User: The target is a DUF982 domain-containing protein from Phyllobacteriaceae: MTATNVQFPEPVVLRTGDRVLEIRDAMQAAQTLAEAWPATRGKWYHAANRACRSAVRGETSPQLARNMFVQAVDESRLGA

The starting design is an 81-residue minibinder: DEEEEEEEREERDRKALAFLRALDEILDRNDDGSREEIIALYRAAKKLDSPFLKGLFKDFLRFAIETNPDFGGLRDALDFN

Modelled complex:
Amino acid sequence: MTATNVQFPEPVVLRTGDRVLEIRDAMQAAQTLAEAWPATRGKWYHAANRACRSAVRGETSPQLARNMFVQAVDESRLGA
Amino acid sequence: DEEEEEEEREERDRKALAFLRALDEILDRNDDGSREEIIALYRAAKKLDSPFLKGLFKDFLRFAIETNPDFGGLRDALDFN
């Protein structure tokens, strides 16, 4: 099981506290959603989580996963 | 053939995002016609025969129902079959 085909076309940049993170693939995005997300979780959070997990399994494109992840970042106001 | 599969996947993925953005806009409007529009959009999404899109759509609806009582009837829409 490899994640090489889940790289985002471009990184997604987000800010957590004082750090700026570059999220470069769907596996990293899924981990960030699980470990670094605010307690308030809306519809785009769950859509991004599903899309990133599906991309890791090769079932959807990394471009879709990235687009969904960006929506979740915007929803939670984590954008840098 | 591989190029054709990639193009089909990209088109499907583009449609999935468009469907979710449309649903999000309808949920934000929350007017007298919103329930019927959501049901119609869901039926259109089901015709794409995409379990991924169906799952995403249901996730969106579940959260709308949990956060807005005006959408309580959408649980029935999820159980159309």
């Amino acid at each position: 099981m490899t994640a090489t085909n889940v790289q985002f076309p471009e990184p997604v940049v987000l800010r957590t506290g004082d750090r700026v993170l570059e999220i470069r693939d769907a596996m990293q995005a899924a981990q960030t959603l699980a470990e670094a997300w605010p307690a308030t979780r809306g519809k785009w959070y769950h859509a991004a989580n599903r899309a990133c997990r599906s991309a890791v399994r090769g079932e959807t494109s990394p471009q879709l996963a990235r687009n969904m992840f960006v929506q979740a970042v915007d929803e939670s106001r984590l954008g840098a | 053939d591989e190029e054709e599969e990639e193009e089909e996947r990209e088109e499907r993925d583009r449609k999935a995002l468009a469907f979710l953005r449309a649903l999000d806009e309808i949920l934000d409007r929350n007017d007298d016609g919103s329930r019927e529009e959501i049901i119609a959009l869901y039926r259109a999404a089901k015709k794409l025969d995409s379990p991924f899109l169906k799952g995403l759509f249901k996730d969106f609806l579940r959260f709308a129902i949990e956060t807005n009582p005006d959408f309580g009837g959408l649980r029935d829409a999820l159980d159309f079959n």

Where do they meet?

Advisor: The site is a largely helical face of the target, including Lys43, Trp44, Ala47, Arg50, Leu64, Asn67 and Met68, with loop residues Thr60 and Ser61 alongside. The binder covers it with helices 1 and 3. All structures and binding effects here are computed, not measured.

User: Binder Leu20, in helix 1, rests against target Trp44 and Met68. Is the Leu20Tyr mutant a stronger binder than the starting design?

Advisor: No, it is predicted to be weaker. No reliable pose emerges, but a bulky ring with a polar tip may fit this greasy spot poorly.

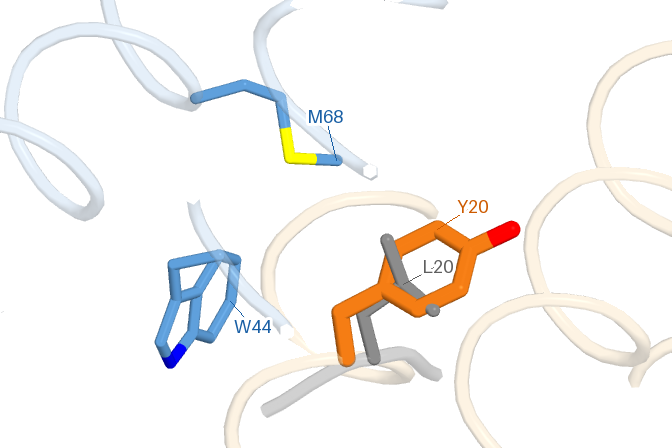
Leu20Tyr beside target Trp44 and Met68, with the old side chain gray, the new one orange and target residues blue. Each close-up shows one of several predicted models, with close polar atoms joined by dashes; some don't hold up in repeat predictions, and the text doesn't count them.

User: Binder Phe52, in helix 3, touches target Arg50, Ala51, Ser54, Thr60 and Leu64. Is binding worse or better with Phe52Gln?

Advisor: Neither; predicted binding is about the same. Glutamine keeps only the Thr60 contact, so the ring apparently contributes less than its many neighbors suggest.

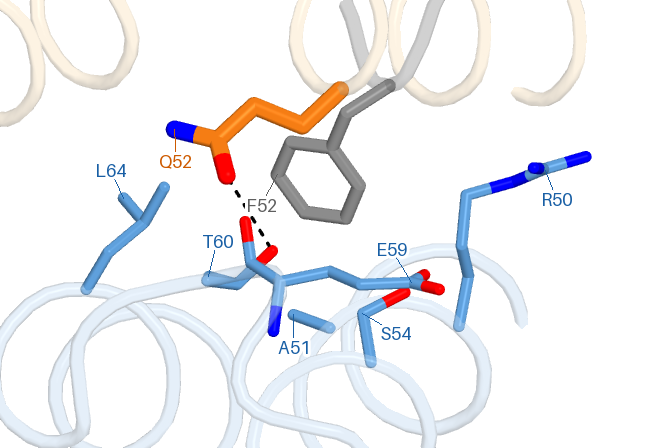
Phe52Gln with target Arg50, Ala51, Ser54, Thr60 and Leu64.

User: Binder Asp13 hydrogen-bonds to target Ser61 and touches Leu64. Binder Leu17 meets target Asn67, Leu20 meets Trp44 and Met68, and Phe63 meets Lys43 and His46. Should Asp13Asn/Leu17Ile/Leu20Ile/Phe63Met bind worse than the parent sequence?

Advisor: Yes, worse by prediction, and its placement is uncertain. Losing a charge and a ring could matter, as could two β-branched residues in helix 1, but the effects cannot be separated.

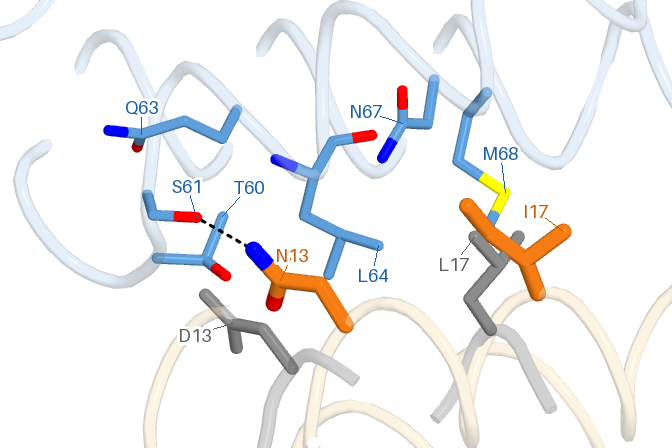
Leu17Ile and Asp13Asn near target Ser61, Leu64, Asn67 and Met68.

User: Binder Phe60, in helix 3, lies against target Lys43, Trp44 and Ala47. Is Phe60Tyr harmful or helpful?

Advisor: Very harmful, apparently: predicted binding drops sharply, with no dependable pose. Only a hydroxyl is added, which suggests a snug, nonpolar niche with no room or partner for it.

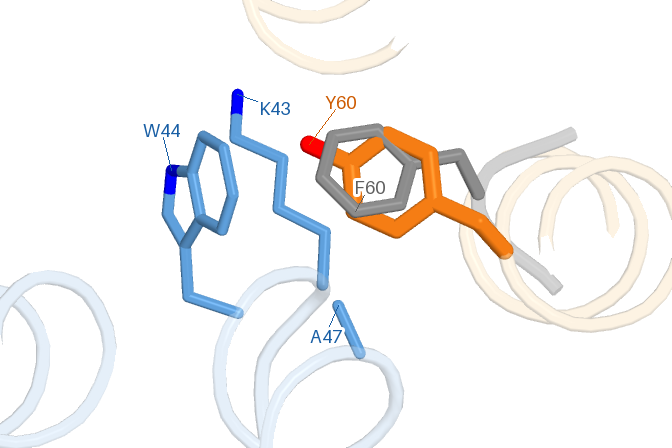
Phe60Tyr with target Lys43, Trp44 and Ala47.

User: Binder Asp13 bonds to target Ser61 and touches Leu64, while Gly55 in helix 3 only grazes target Arg50. Would Asp13Glu/Gly55Leu compromise the binder's hold?

Advisor: Unlikely; the modelled hold tightens, and this mutant becomes the parent sequence. Glu13 keeps the hydrogen bonds and lies more closely against Ser61. Leu55 leans on target Arg50, though binder Phe52 loses target Ser54. Longer reach, added packing or leucine's greater liking for helices could each help.

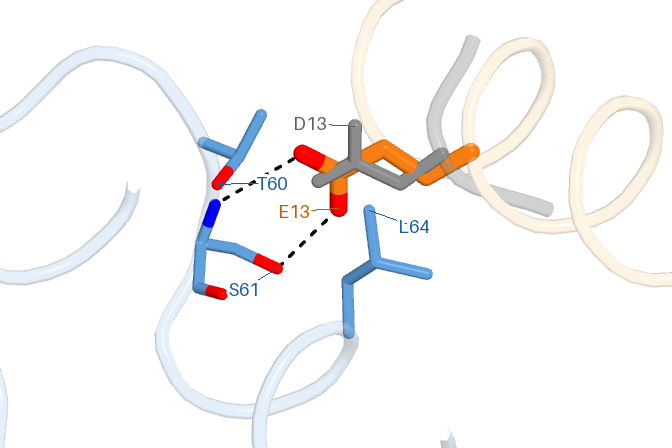
Asp13Glu with target Thr60, Ser61 and Leu64.

User: Binder Arg9 hydrogen-bonds to the backbone of target Thr60, and Leu56 touches target Ala47 and Arg50. Describe the change in predicted affinity from Arg9Tyr/Leu56Met.

Advisor: Predicted affinity falls. Tyr9 merely brushes target Thr60 and Ser61, while Met56 keeps leucine's partners. The lost hydrogen bond or methionine's flexibility could be responsible.

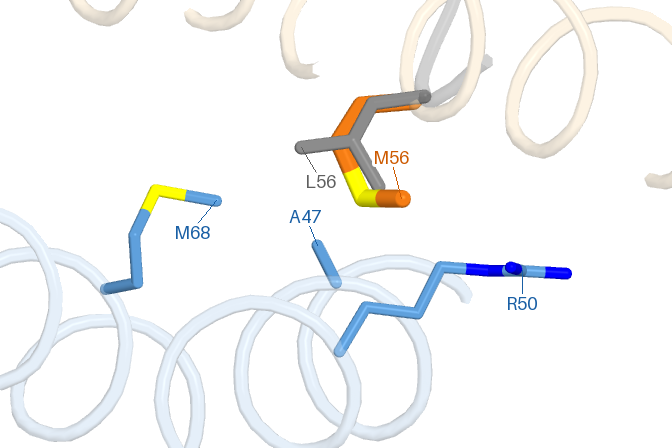
Leu56Met with target Ala47, Arg50 and Met68.

User: Binder Leu17, in helix 1, now touches target Trp44 and Asn67. Is Leu17Phe a stronger binder than the parent sequence?

Advisor: Yes, it is predicted to be stronger, and it is carried forward. Phe17 keeps both partners and adds target Met68 and Gln71, and binder Arg21 also reaches Gln71. The broad ring probably covers surface that leucine leaves open.

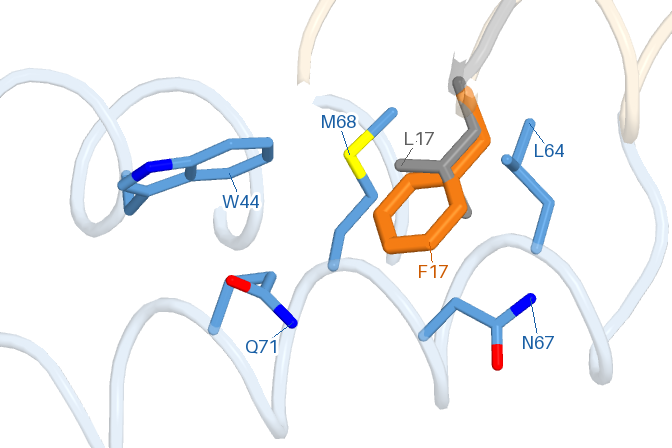
Leu17Phe with target Trp44, Leu64, Asn67, Met68 and Gln71.

User: Binder Asp28 grazes target Lys43, Phe52 touches Arg50, Ala51, Thr60 and Leu64, Leu55 touches Arg50, and Phe63 now just skims Gly42 and Lys43. Is binding worse or better with Asp28Trp/Phe52Met/Leu55Ile/Phe63Tyr?

Advisor: Better, as modelled, so all four mutations join the parent sequence. Binder Tyr63 settles against target Gly42 and Lys43, Met52 keeps Arg50 and Ala51, and Ile55 stays on Arg50. Trp28 makes no lasting contact, and binder Asp59 loses its salt bridge to target Arg50. Closer packing at 63 may help, but no single mutation can take the credit.

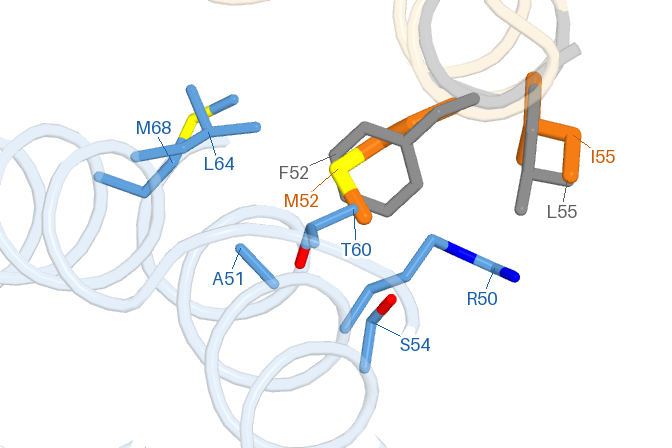
Phe52Met and Leu55Ile near target Arg50, Ala51, Thr60 and Leu64.

User: Binder Glu13 bonds to target Ser61, Phe17 spans Trp44, Asn67, Met68 and Gln71, Leu20 touches Met68, and Met52 touches Arg50 and Ala51. In deciding what to keep, should we expect Glu13Phe/Phe17Leu/Leu20Ala/Met52Tyr to bind worse?

Advisor: Yes, far worse in the prediction. The binder shifts: its Phe13 moves to target Lys43, Trp44 and Ala47, Leu17 to Ala47 and Met68, and Tyr52 to Lys43, while Ala20 scarcely reaches Leu64. Removing the hydrogen bonds and shrinking two nonpolar side chains plausibly unseats helix 1.

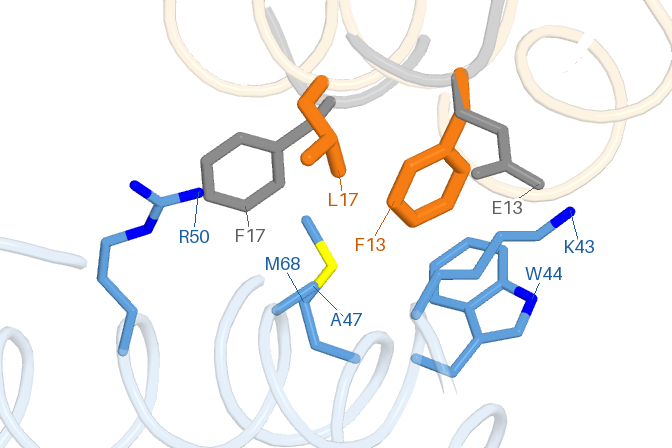
Glu13Phe and Phe17Leu near target Lys43, Trp44, Ala47 and Met68, with the old binder laid onto the new pose.

User: Binder Phe60 still sits on target Lys43, Trp44 and Ala47. Is Phe60Met harmful or helpful?

Advisor: Strongly harmful, according to the prediction. Met60 loses target Ala47, and binder Met52 comes off target Arg50 and Ala51, despite new contacts elsewhere. Given the tyrosine result, this niche seems to need both phenylalanine's flat shape and its nonpolar edge.

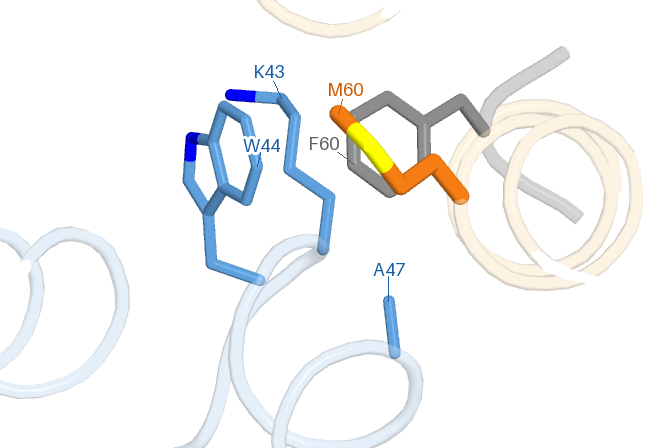
Phe60Met with target Lys43, Trp44 and Ala47.

User: Next to that same Phe60, binder Tyr63 covers target Gly42 and Lys43. Would Phe60Met/Tyr63His compromise the hold?

Advisor: Yes, the predicted hold is much weaker. Met60 touches all three of phenylalanine's partners here, and His63 adds target His46, but binder Met52 again loses its contacts. Touching the same residues apparently does not replace the ring's fit.

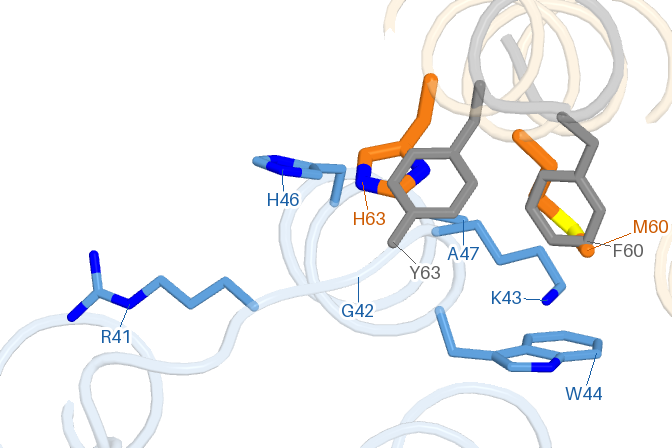
Tyr63His and Phe60Met near target Gly42, Lys43, Trp44, His46 and Ala47.

User: Binder Phe17 and Arg21 both touch target Trp44 and Gln71. Binder Asp24 forms a salt bridge with target Lys43 and a hydrogen bond with Trp44, and Tyr63 also meets Lys43. How does predicted affinity change with Phe17Leu/Arg21Tyr/Asp24Gln/Tyr63Lys?

Advisor: Predicted affinity falls steeply, and no trustworthy pose is found. Besides losing the ring at 17, the binder drops a negative charge and adds a positive one near target Lys43, which may be unfavorable.

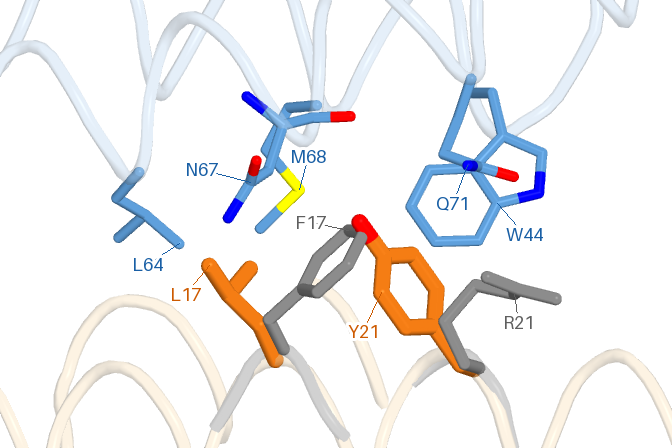
Phe17Leu and Arg21Tyr near target Trp44, Asn67, Met68 and Gln71, with the mutant laid onto the earlier design's pose.

User: Binder Arg21, Asp24 and Phe60 all touch target Trp44, the last two also Lys43, while Arg35 in helix 2 has no stable target contact. Is Arg21Lys/Asp24Gly/Arg35Pro/Phe60Met a stronger binder?

Advisor: No, it is predicted to be far weaker. Lys21 and Gly24 hardly reach the target, Met60 keeps only Trp44, and Pro35 stays clear. Binder Glu13 also loses its bond to the backbone of target Ser61. Phe60Met is costly even alone, so any harm from the missing salt bridge or helix-disrupting glycine and proline is uncertain.

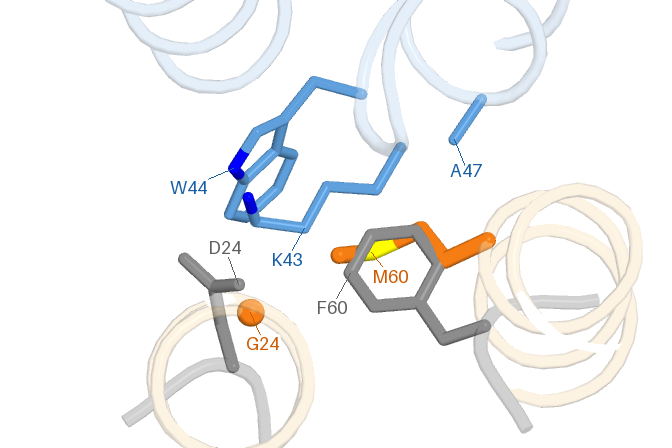
Phe60Met and Asp24Gly with target Lys43, Trp44 and Ala47.

User: Binder Phe17 and Phe60 both meet target Trp44, Tyr63 covers Gly42 and Lys43, and the binder's loop residue Asn30 makes no regular contact. Is binding worse or better with Phe17Leu/Asn30Gly/Phe60Met/Tyr63His?

Advisor: Much worse, as computed. Leu17 retains only target Asn67 and Gln71, Met60 and His63 keep their predecessors' partners, and Gly30 stays away. Phe60Met/Tyr63His already fares badly, so this says little about the other two mutations.

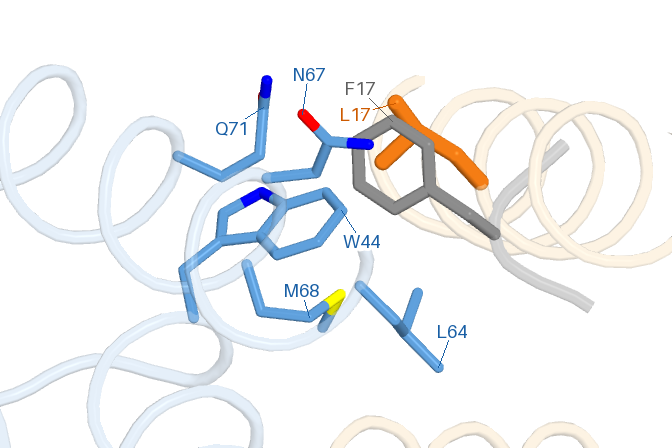
Phe17Leu with target Trp44, Leu64, Asn67, Met68 and Gln71.

User: Binder Glu13 bonds to target Ser61, Met52 and Ile55 lean on Arg50, and Gly72 in helix 4 is off the interface. Should Glu13Asp/Met52Phe/Ile55Gly/Gly72Ala bind worse than the parent sequence?

Advisor: Yes, it is expected to bind worse. Asp13 keeps the hydrogen bonds and Phe52 touches more of the target, but Gly55 loses Arg50, and Ala72 adds no contact. Three mutations restore starting residues, which supports the replacements at 13, 52 and 55 as a group, without singling one out.

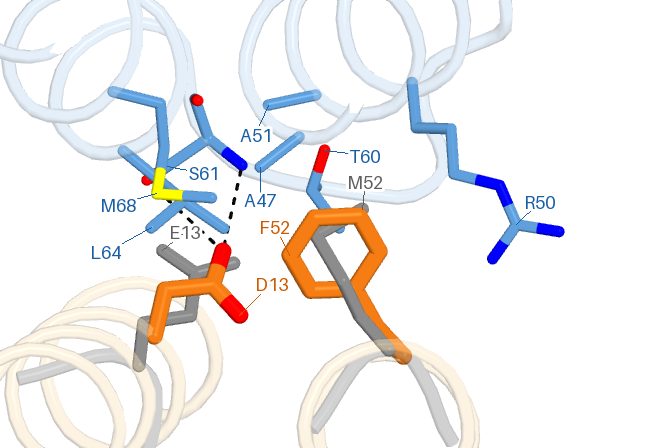
Met52Phe and Glu13Asp near target Arg50, Ala51, Thr60, Ser61, Leu64 and Met68.

User: Binder Lys46, in helix 2, has no persistent contact with the target. Is Lys46Glu harmful or helpful?

Advisor: Neither, apparently; predicted binding barely moves, and the parent sequence stays. Glu46 is also off the interface, which probably explains why reversing the charge matters little.

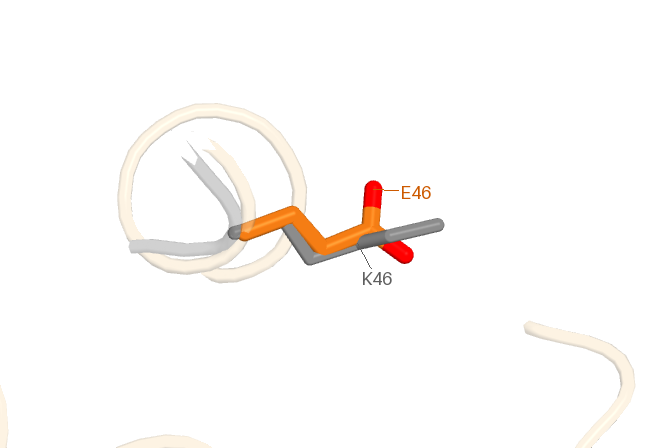
Lys46Glu, with no target residue near enough to be drawn.

User: Binder Phe17 spans target Trp44, Asn67, Met68 and Gln71. Would Phe17Leu alone compromise the hold?

Advisor: Yes, severely, in the prediction. Leu17 keeps three of those partners, but both it and binder Arg21 lose target Gln71. This agrees with the earlier gain from Leu17Phe and suggests that the ring's breadth matters.

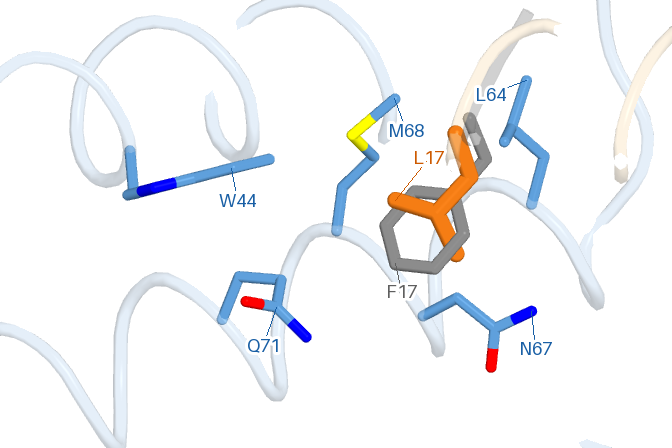
Phe17Leu alone, with target Trp44, Leu64, Asn67, Met68 and Gln71.

User: Binder Leu56, in helix 3, touches target Ala47 and Arg50. Describe the change in predicted affinity from Leu56Phe.

Advisor: Predicted affinity falls sharply. Phe56 adds target Ala51 and Met68, and binder Asp59 regains its salt bridge, but binder Met52 loses target Arg50 and Ala51. The larger ring may crowd its neighbor and disturb how helix 3 sits.

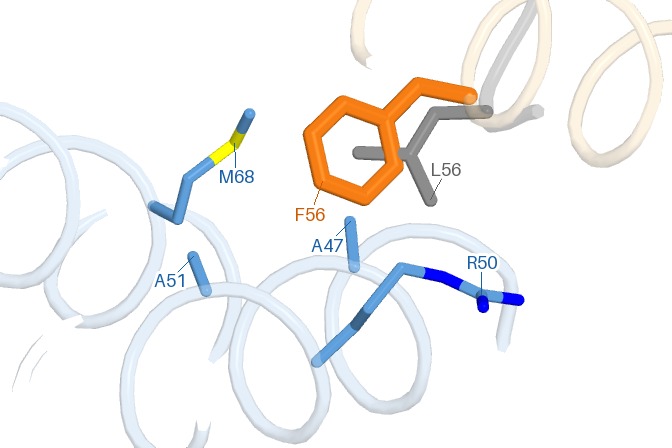
Leu56Phe with target Ala47, Arg50, Ala51 and Met68.

User: Which design is best overall?

Advisor: The one carrying Asp13Glu/Leu17Phe/Asp28Trp/Phe52Met/Gly55Ile/Phe63Tyr. It is predicted to bind far better than the starting design, with a confidently modelled interface.

Its sequence is: DEEEEEEEREERERKAFAFLRALDEILWRNDDGSREEIIALYRAAKKLDSPMLKILFKDFLRYAIETNPDFGGLRDALDFN

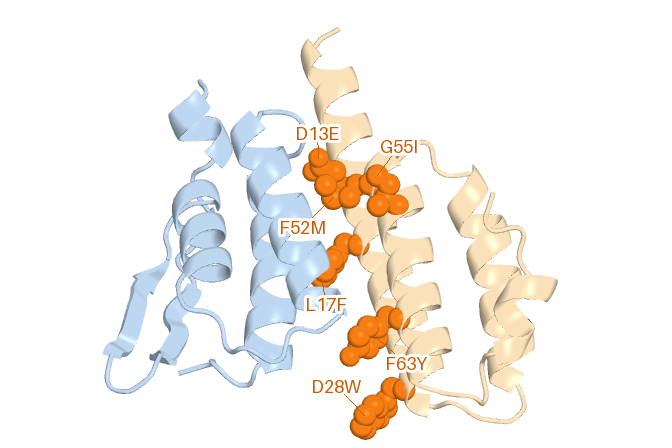
The final complex, with the target pale blue, the binder pale orange and side chains that differ from the start as orange spheres.

User: What does this target want from a binder?

Advisor: Most clearly, the predictions favor two phenylalanines around target Trp44: binder Phe17, extending to Met68 and Gln71, and binder Phe60, over Lys43 and Ala47. Beside them, they favor moderately sized nonpolar side chains, with binder Leu20 on target Met68 and Leu56 on Ala47 and Arg50.

Support for the rest comes from combined mutations and is less certain. It points to acidic binder residues at 13 and 24, facing target Ser61 and Lys43, an aliphatic side chain at 55 against Arg50, and tyrosine at 63 over Gly42 and Lys43. Binder position 52 seems more tolerant, and the salt bridge from binder Asp59 to target Arg50 appears dispensable.

The predictions argue against leucine at binder position 17, tyrosine or methionine at 60, and the rings tried at 20 and 56. Extra contacts alone are a poor guide, since bulk seems to help only where the target has room for it.